Fitting a helical minibinder to a DUF5405 domain-containing protein

The chemical problem at this site is to cover a long hydrophobic surface while accommodating the charged side chains along its edge. Nonpolar groups need to fit closely, and any charge that loses its water needs a partner. The target is a DUF5405 domain-containing protein from Enterobacterales, and the binder is a 68-residue miniprotein that meets it with two helices. All structures and binding effects here are computed predictions, not experimental results.

Target sequence: MEIRLDKYVITSDEYQFILNEIKINKEGKNIGQERLQTIGYYPRLEQLIKKLILLEIRRSDIKSLQDMRDKINQFATEISLKIK

Starting binder: GVSLSKIANLLLQAVKIITNKINDLIKEVEALGGTEDVIEKGLDKAMDIMEKGLDKFVDTVDEADKNQ

Computed backbone of the complex, before any changes:
Amino acid sequence: MEIRLDKYVITSDEYQFILNEIKINKEGKNIGQERLQTIGYYPRLEQLIKKLILLEIRRSDIKSLQDMRDKINQFATEISLKIK
Amino acid sequence: GVSLSKIANLLLQAVKIITNKINDLIKEVEALGGTEDVIEKGLDKAMDIMEKGLDKFVDTVDEADKNQ
């Protein structure tokens, strides 16, 4: 299973879900190529969703609780609109 | 199977739970005067509140799966 969500890719193996981030190689012989950097392994999908939300908030430049709320809603809305 | 649609639905469920908790925290900060110190402490607390709210979301989904 492989599901791409903007800069993230959700994969799975026999036992668990894997949250990955898409990175672009910035030097060397593979410059410009995509690679997956594993963020974590989760036995249930909802645990991965929890981590994803917390990660997005931690990476955001949040200055207020209203910013935090708005960012959370924006993230969910953007993902929902990209469903194909 | 797992689909983008399922992921979006789970994400929206989680967001609803934590935004309700964040709205409650916003009201608490405002009631305390909304000073810079209270806001900083509120932001520190918000991450813990979100994690605990997301734990509840995870438990809710797990409970629903067991009742299938």

Initially, binder helix 1 runs from target I3 and I83, past A76 and I72, to L65. Binder helix 2 returns across target M68, I57 and L54 toward a charged patch formed by target K50, E46 and R44. Each mutant is made from the working design, meaning the best so far, and compared with it. Changes always refer to the binder, and target residues are labelled as such.

T19S and N20S in helix 1, with V38A in helix 2, leave the prediction about level. T19 rests against target R69 and I72, whereas serine, lacking the methyl group, only grazes target I72 and N73. Positions 20 and 38 have no lasting contact before or after. The smaller side chains appear tolerated, but the starting sequence remains the working design.

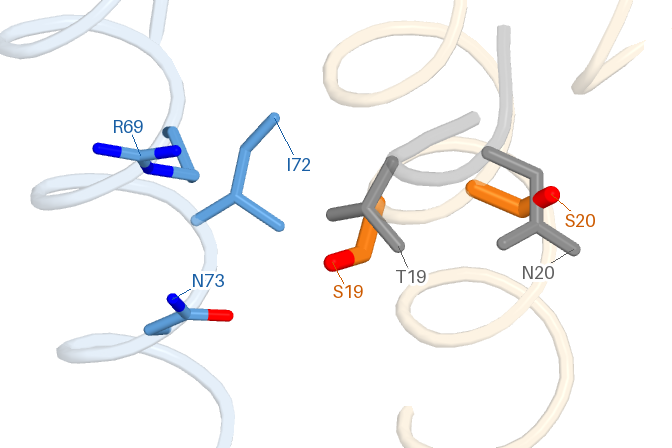
T19S and N20S near target R69, I72 and N73, with old side chains in gray, new ones in orange and target residues in blue. Throughout, dashed lines are the polar contacts of just the one model drawn; some don't hold up in repeat predictions, and the text doesn't count them.

A8L in helix 1, combined with L43H and L54E in helix 2, comes out far behind in the prediction. L8 adds target S80 to the existing contact with target I83, and H43 trades target S64 and L65 for M68. Binder L54 lies against target K50, I53 and L54, while E54 makes only a backbone hydrogen bond to target K50. Putting polar groups in place of interface leucines is a plausible cost, though their effects cannot be separated.

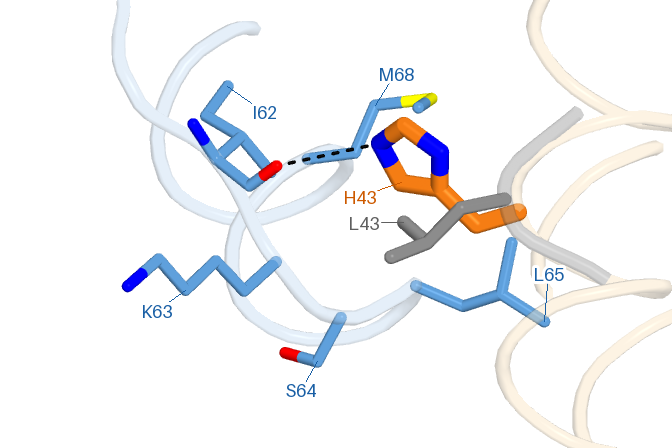
L43H beside target K63, S64, L65 and M68.

The helix 2 pair L43M and D59N ranks about the same and is not kept. Methionine covers target S64 and L65 just as leucine does, and position 59 stays out of the interface. Binder D65 also gains a salt bridge to target R44. Position 43 seems able to accept another nonpolar side chain of similar size.

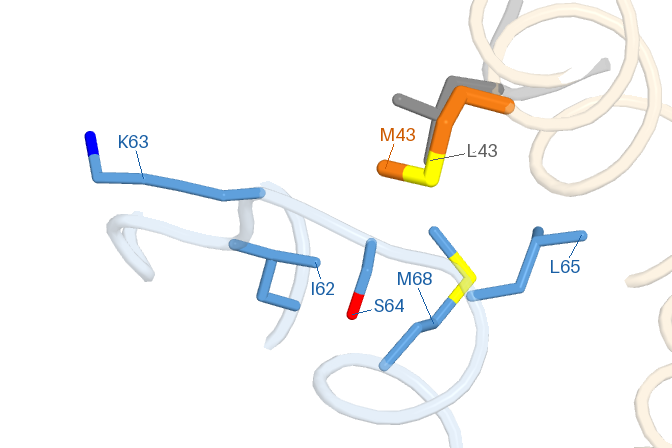
L43M beside target S64, L65 and M68.

With L12S in helix 1 and L54M and D55Y in helix 2, the mutant is expected to be a weaker binder. Position 12 loses its faint touch on target A76 and S80. M54 holds none of the leucine's contacts, and Y55 gives up the salt bridge to target K50 without finding a new partner. Losing both packing and charge pairing around that lysine probably contributes.

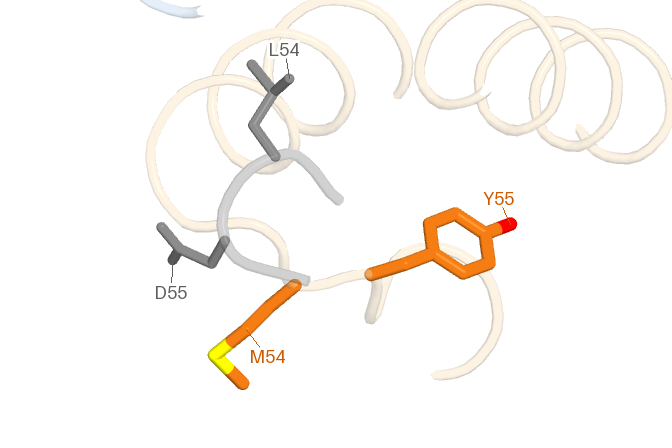
L54M and D55Y, with the old binder overlaid on the new pose and no target residue near enough to draw.

L4F in helix 1, together with M47I and V58A in helix 2, ranks far worse. F4 keeps target I3, L5 and I83 and adds target K82. However, the branched I47 loses methionine's reach to target I57 and only brushes target R58. A58 retains target E46 and makes a backbone hydrogen bond to target R44, but lets go of target Q47 and K50. Thinner packing along helix 2 may outweigh anything the ring adds.

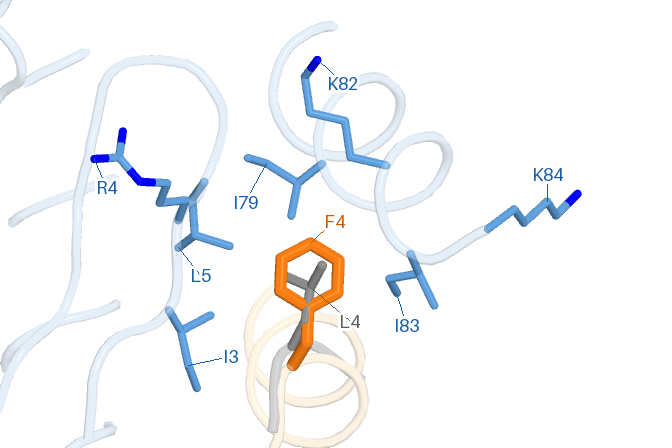
L4F among target I3, L5, K82 and I83.

L12W in helix 1 and M50I in helix 2 come out ahead in the prediction. Where leucine hardly reaches the target, tryptophan lies on target A76 and T77 and hydrogen bonds to target S80. An indole suits such a spot, since its broad face can cover small side chains and its NH can donate a hydrogen bond. I50 keeps target I57 and M68 but drops target I72, while binder I22 gains target L65 and M68. The tryptophan is the more obvious explanation, although this pair does not isolate it. Both changes enter the working design.

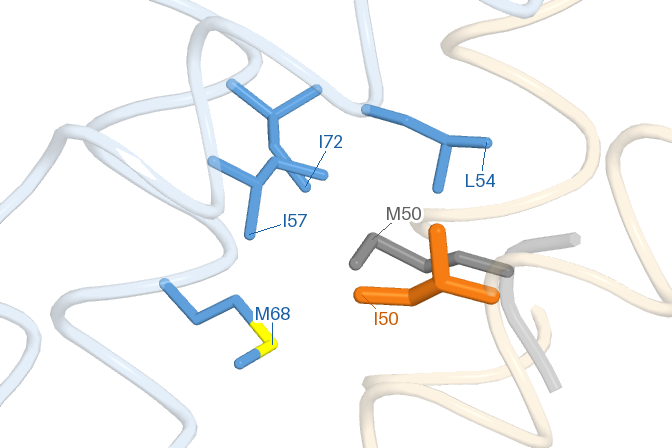
M50I among target L54, I57, M68 and I72.

The helix 1 changes L4S, K6V and T19S make no clear difference to the ranking. S4 keeps target I83 but loses target I3, and V6 largely withdraws from target L45, which the lysine touches. S19 exchanges packing against target R69 for a hydrogen bond to target N73. These contacts may be minor, or the gains and losses may cancel. The working design stays as it is.

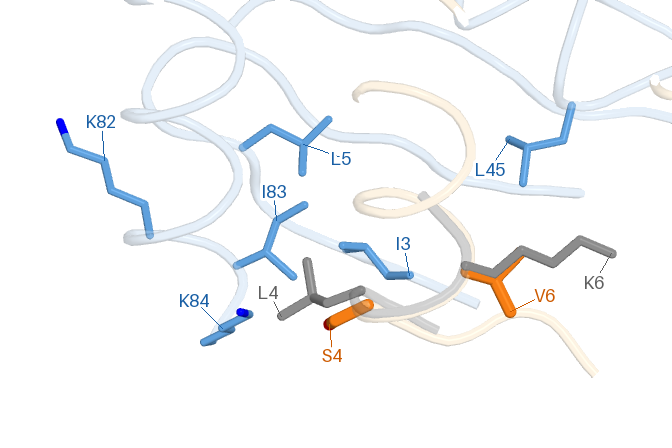
L4S and K6V near target I3, L5, L45 and I83.

A mutant carrying I26N in helix 1 and L54D and V58W in helix 2 ranks worse. N26 holds target L65 but loses target Q66, and W58, despite its size, keeps target E46 and K50 while losing target Q47. D54 scarcely reaches target K50 and leaves target I53 and L54 altogether. A short, charged side chain is probably a poor match for those nonpolar neighbours.

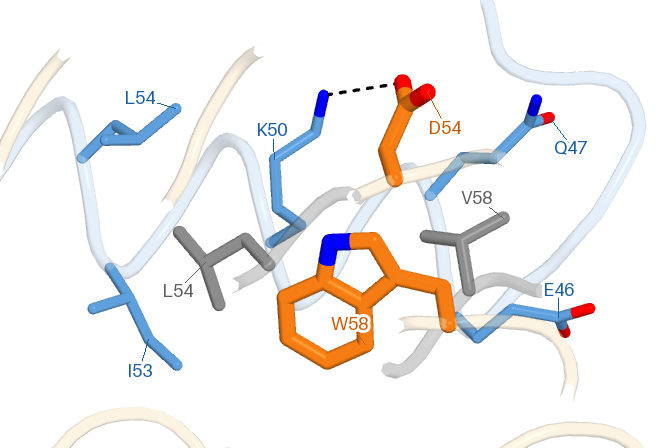
V58W and L54D alongside target E46, Q47, K50, I53 and L54.

Weaker binding is expected from L43S, A46Y and V61N, all in helix 2. Serine loses the leucine's hold on target S64 and L65. Y46 meets target L65 instead of the alanine's partner, target M68, while N61 stays against target E46. Binder I50 also loses target I57, so the bulky ring may be shifting the helix rather than making up for the missing leucine.

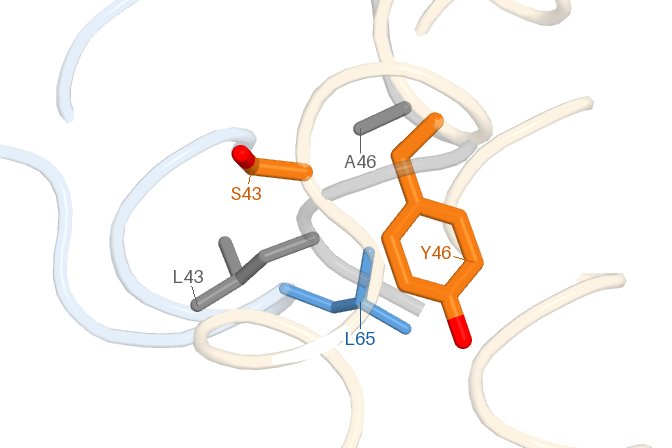
L43S and A46Y near target L65, with the old binder overlaid on the new pose.

L25W in helix 1, plus E51F and D65Y in helix 2, falls far behind in the prediction. W25 touches only target L65, as leucine does. F51 stays on target L54 but forfeits the salt bridge that E51 makes to target R58 in this working design. Y65 loses the bridge to target R44 and has no stable contact. The rings find no new partners, and removing acids that face arginines is a likely cost.

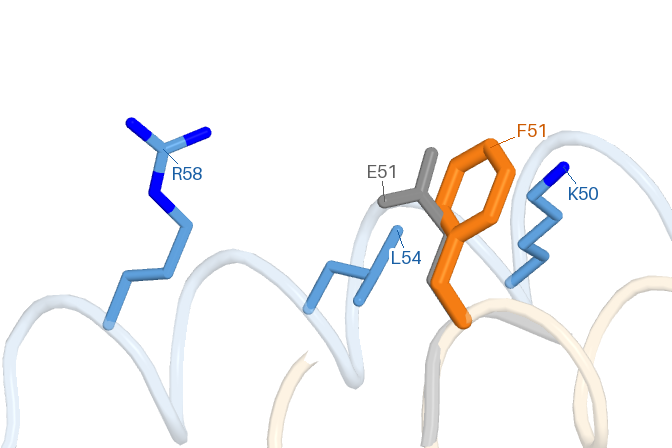
E51F near target K50, L54 and R58.

Introducing N23Y in helix 1 and F57Y in helix 2 gives a mutant that ranks worse. Y23 leans on target R69 but lacks the asparagine's hydrogen bond to it. Y57 remains against target E46 and loses target I49, perhaps because the added hydroxyl favors a position nearer water. Either loss could matter.

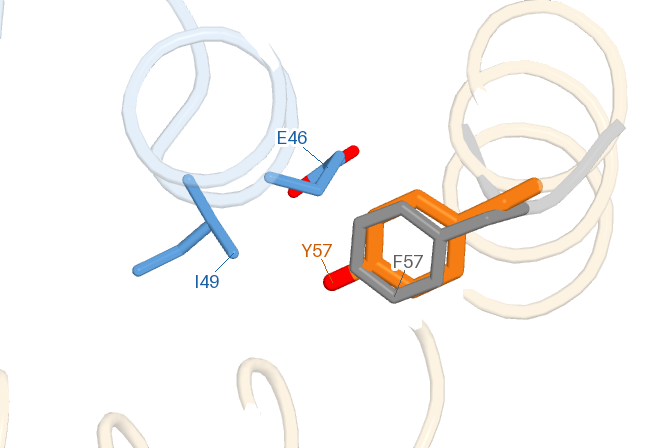
F57Y beside target E46 and I49.

L25V in helix 1 with L54I in helix 2 is expected to be a much weaker binder. Valine still reaches target L65, but I54 retains only target K50, losing target I53 and L54. Elsewhere, binder I18, I50 and F57 lose target I72, M68 and I49, respectively. Isoleucine is about as hydrophobic as leucine but branches closer to the backbone, which suggests that shape matters at position 54, although L25V may share the blame.

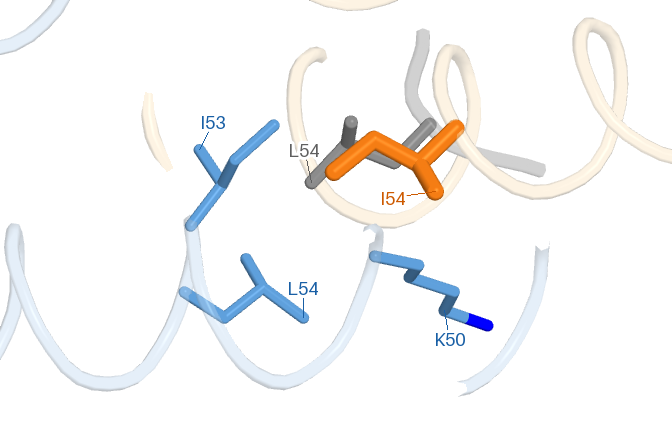
L54I facing target K50, I53 and L54.

The prediction puts K6L, L10I and L11P, all in helix 1, behind the working design. Positions 6 and 10 both come away from target L45, and P11 keeps none of the leucine's contacts with target I53, A76 and I79. Proline also lacks the backbone NH used in helical hydrogen bonding, so it may distort the helix as well as removing a central hydrophobic contact.

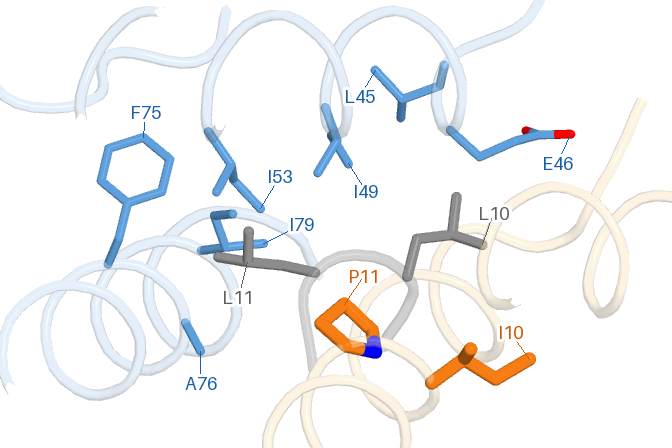
L11P and L10I near target L45, I53, A76 and I79.

L54A and V61I, both in helix 2, rank worse. Alanine no longer reaches target K50, I53 or L54, and I61 loses the valine's contact with target E46. Glutamate, methionine, aspartate, isoleucine and alanine have now each failed to reproduce the packing of binder L54. Each comes with other changes, but the pattern points to a specific fit for leucine.

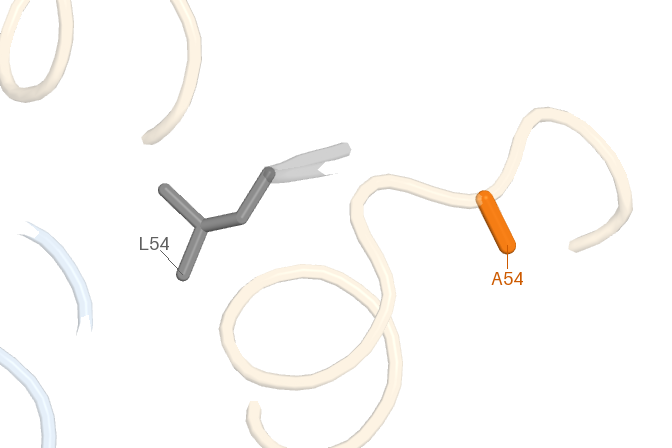
L54A, with the old binder overlaid on the new pose and no target residue within drawing range.

The mutant with L4S and S5A in helix 1 and K52D in helix 2 is expected to be a stronger binder. S4 again keeps target I83 and loses target I3, while positions 5 and 52 make no persistent contact in either form. Binder I7, V15 and T19 gain target L45, A76 and I72, respectively. Contacts at the changed positions do not explain the result, though alanine's preference for helices or the more negative overall charge might contribute. All three changes are carried forward.

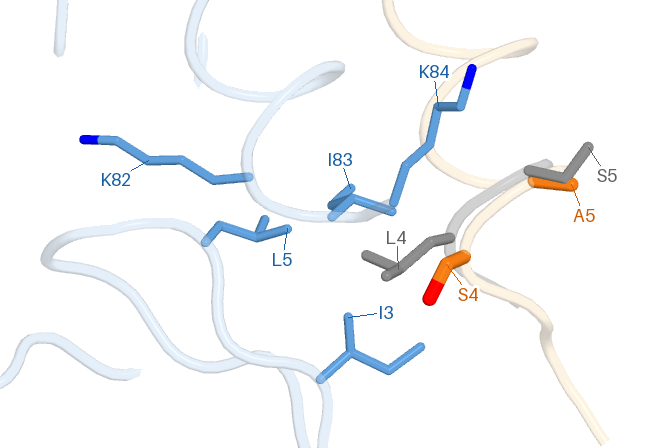
L4S and S5A near target I3, L5 and I83.

W12L and T19S in helix 1 come out behind in the prediction. Leucine keeps target A76 but loses target T77 and the hydrogen bond to target S80. S19 swaps packing on target R69 and I72 for a hydrogen bond to target N73. Since T19S also appears in mutants that rank level, losing the indole is the likelier cause.

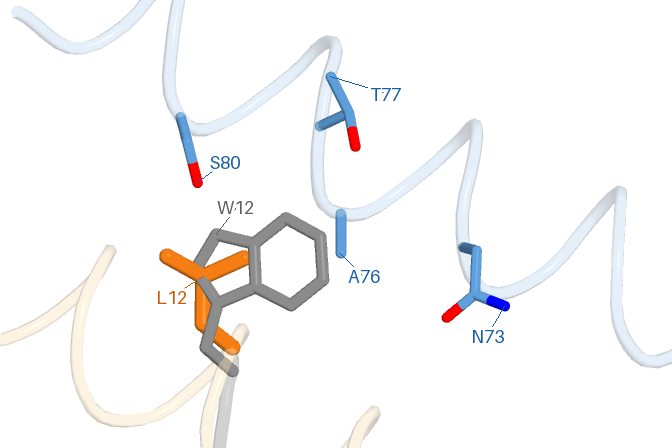
W12L beside target N73, A76, T77 and S80.

Combining W12L and N20S in helix 1 with A46G in helix 2 ranks worse. Here L12 only skims target A76 and S80, and position 20 remains free of the target. G46 loses the methyl group that sits against target M68, leaving only glancing contact with target L65 and M68. Reduced coverage at both 12 and 46 could account for the result.

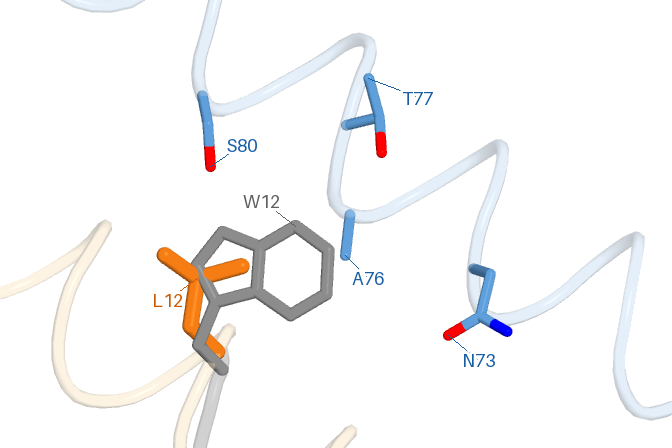
W12L with target A76, T77 and S80 nearby.

T19S in helix 1 paired with A46G in helix 2 is predicted to bind more weakly. Serine again leaves target R69 and I72 to hydrogen bond with target N73, and glycine again has little hold on target M68. With W12 intact and T19S tolerated earlier, suspicion falls on glycine, which both removes packing and tends to destabilize helices. A cost from serine in this background cannot be excluded.

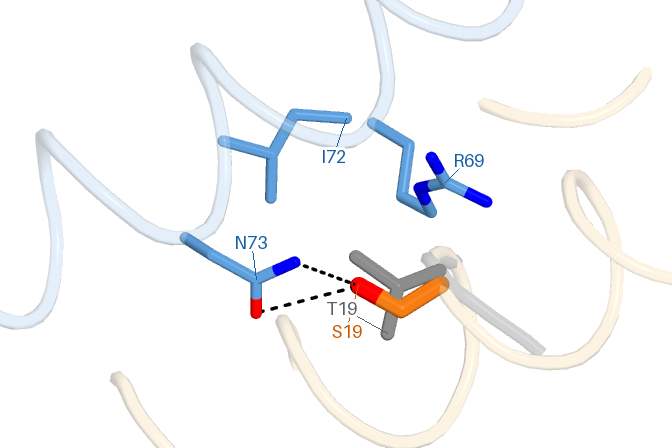
T19S among target R69, I72 and N73.

The best design overall carries L4S, S5A, L12W, M50I and K52D. It ranks better than the starting binder, and its interface is predicted with confidence.

Final binder: GVSSAKIANLLWQAVKIITNKINDLIKEVEALGGTEDVIEKGLDKAMDIIEDGLDKFVDTVDEADKNQ

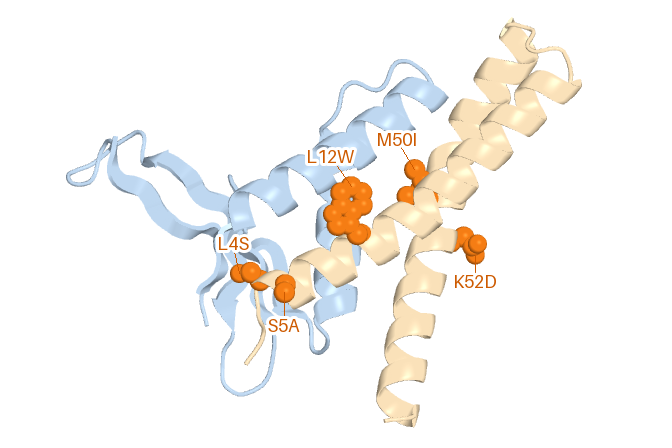
The whole final complex, with the target in pale blue, the binder in pale orange and side chains that differ from the start as orange spheres.

For this target, the predictions favor a continuous nonpolar face across both binder helices. On helix 1, I7, L10, L11, V15 and I18 cover the stretch from target I3 and L45 to target I72, while I22, L25 and I26 gather around target L65. Tryptophan appears preferable at binder position 12, where it covers target A76 and T77 and hydrogen bonds to target S80. On helix 2, the favored pattern is leucine or methionine at 43, alanine at 46, methionine at 47, isoleucine at 50, phenylalanine at 57, valine at 58 and, most consistently, leucine at 54.

Around that face, the predictions favor keeping polar partners: binder N23 for target R69, binder D55 for target K50 and binder D62 for target R44. Binder positions 20, 38 and 59 seem tolerant, and position 4 accepts serine. Because the changes come in groups, these preferences are inferences. They argue against polar side chains at 43 or 54, proline or glycine within the contacting helices, and aromatic rings in place of acids that pair with the target's lysine and arginines.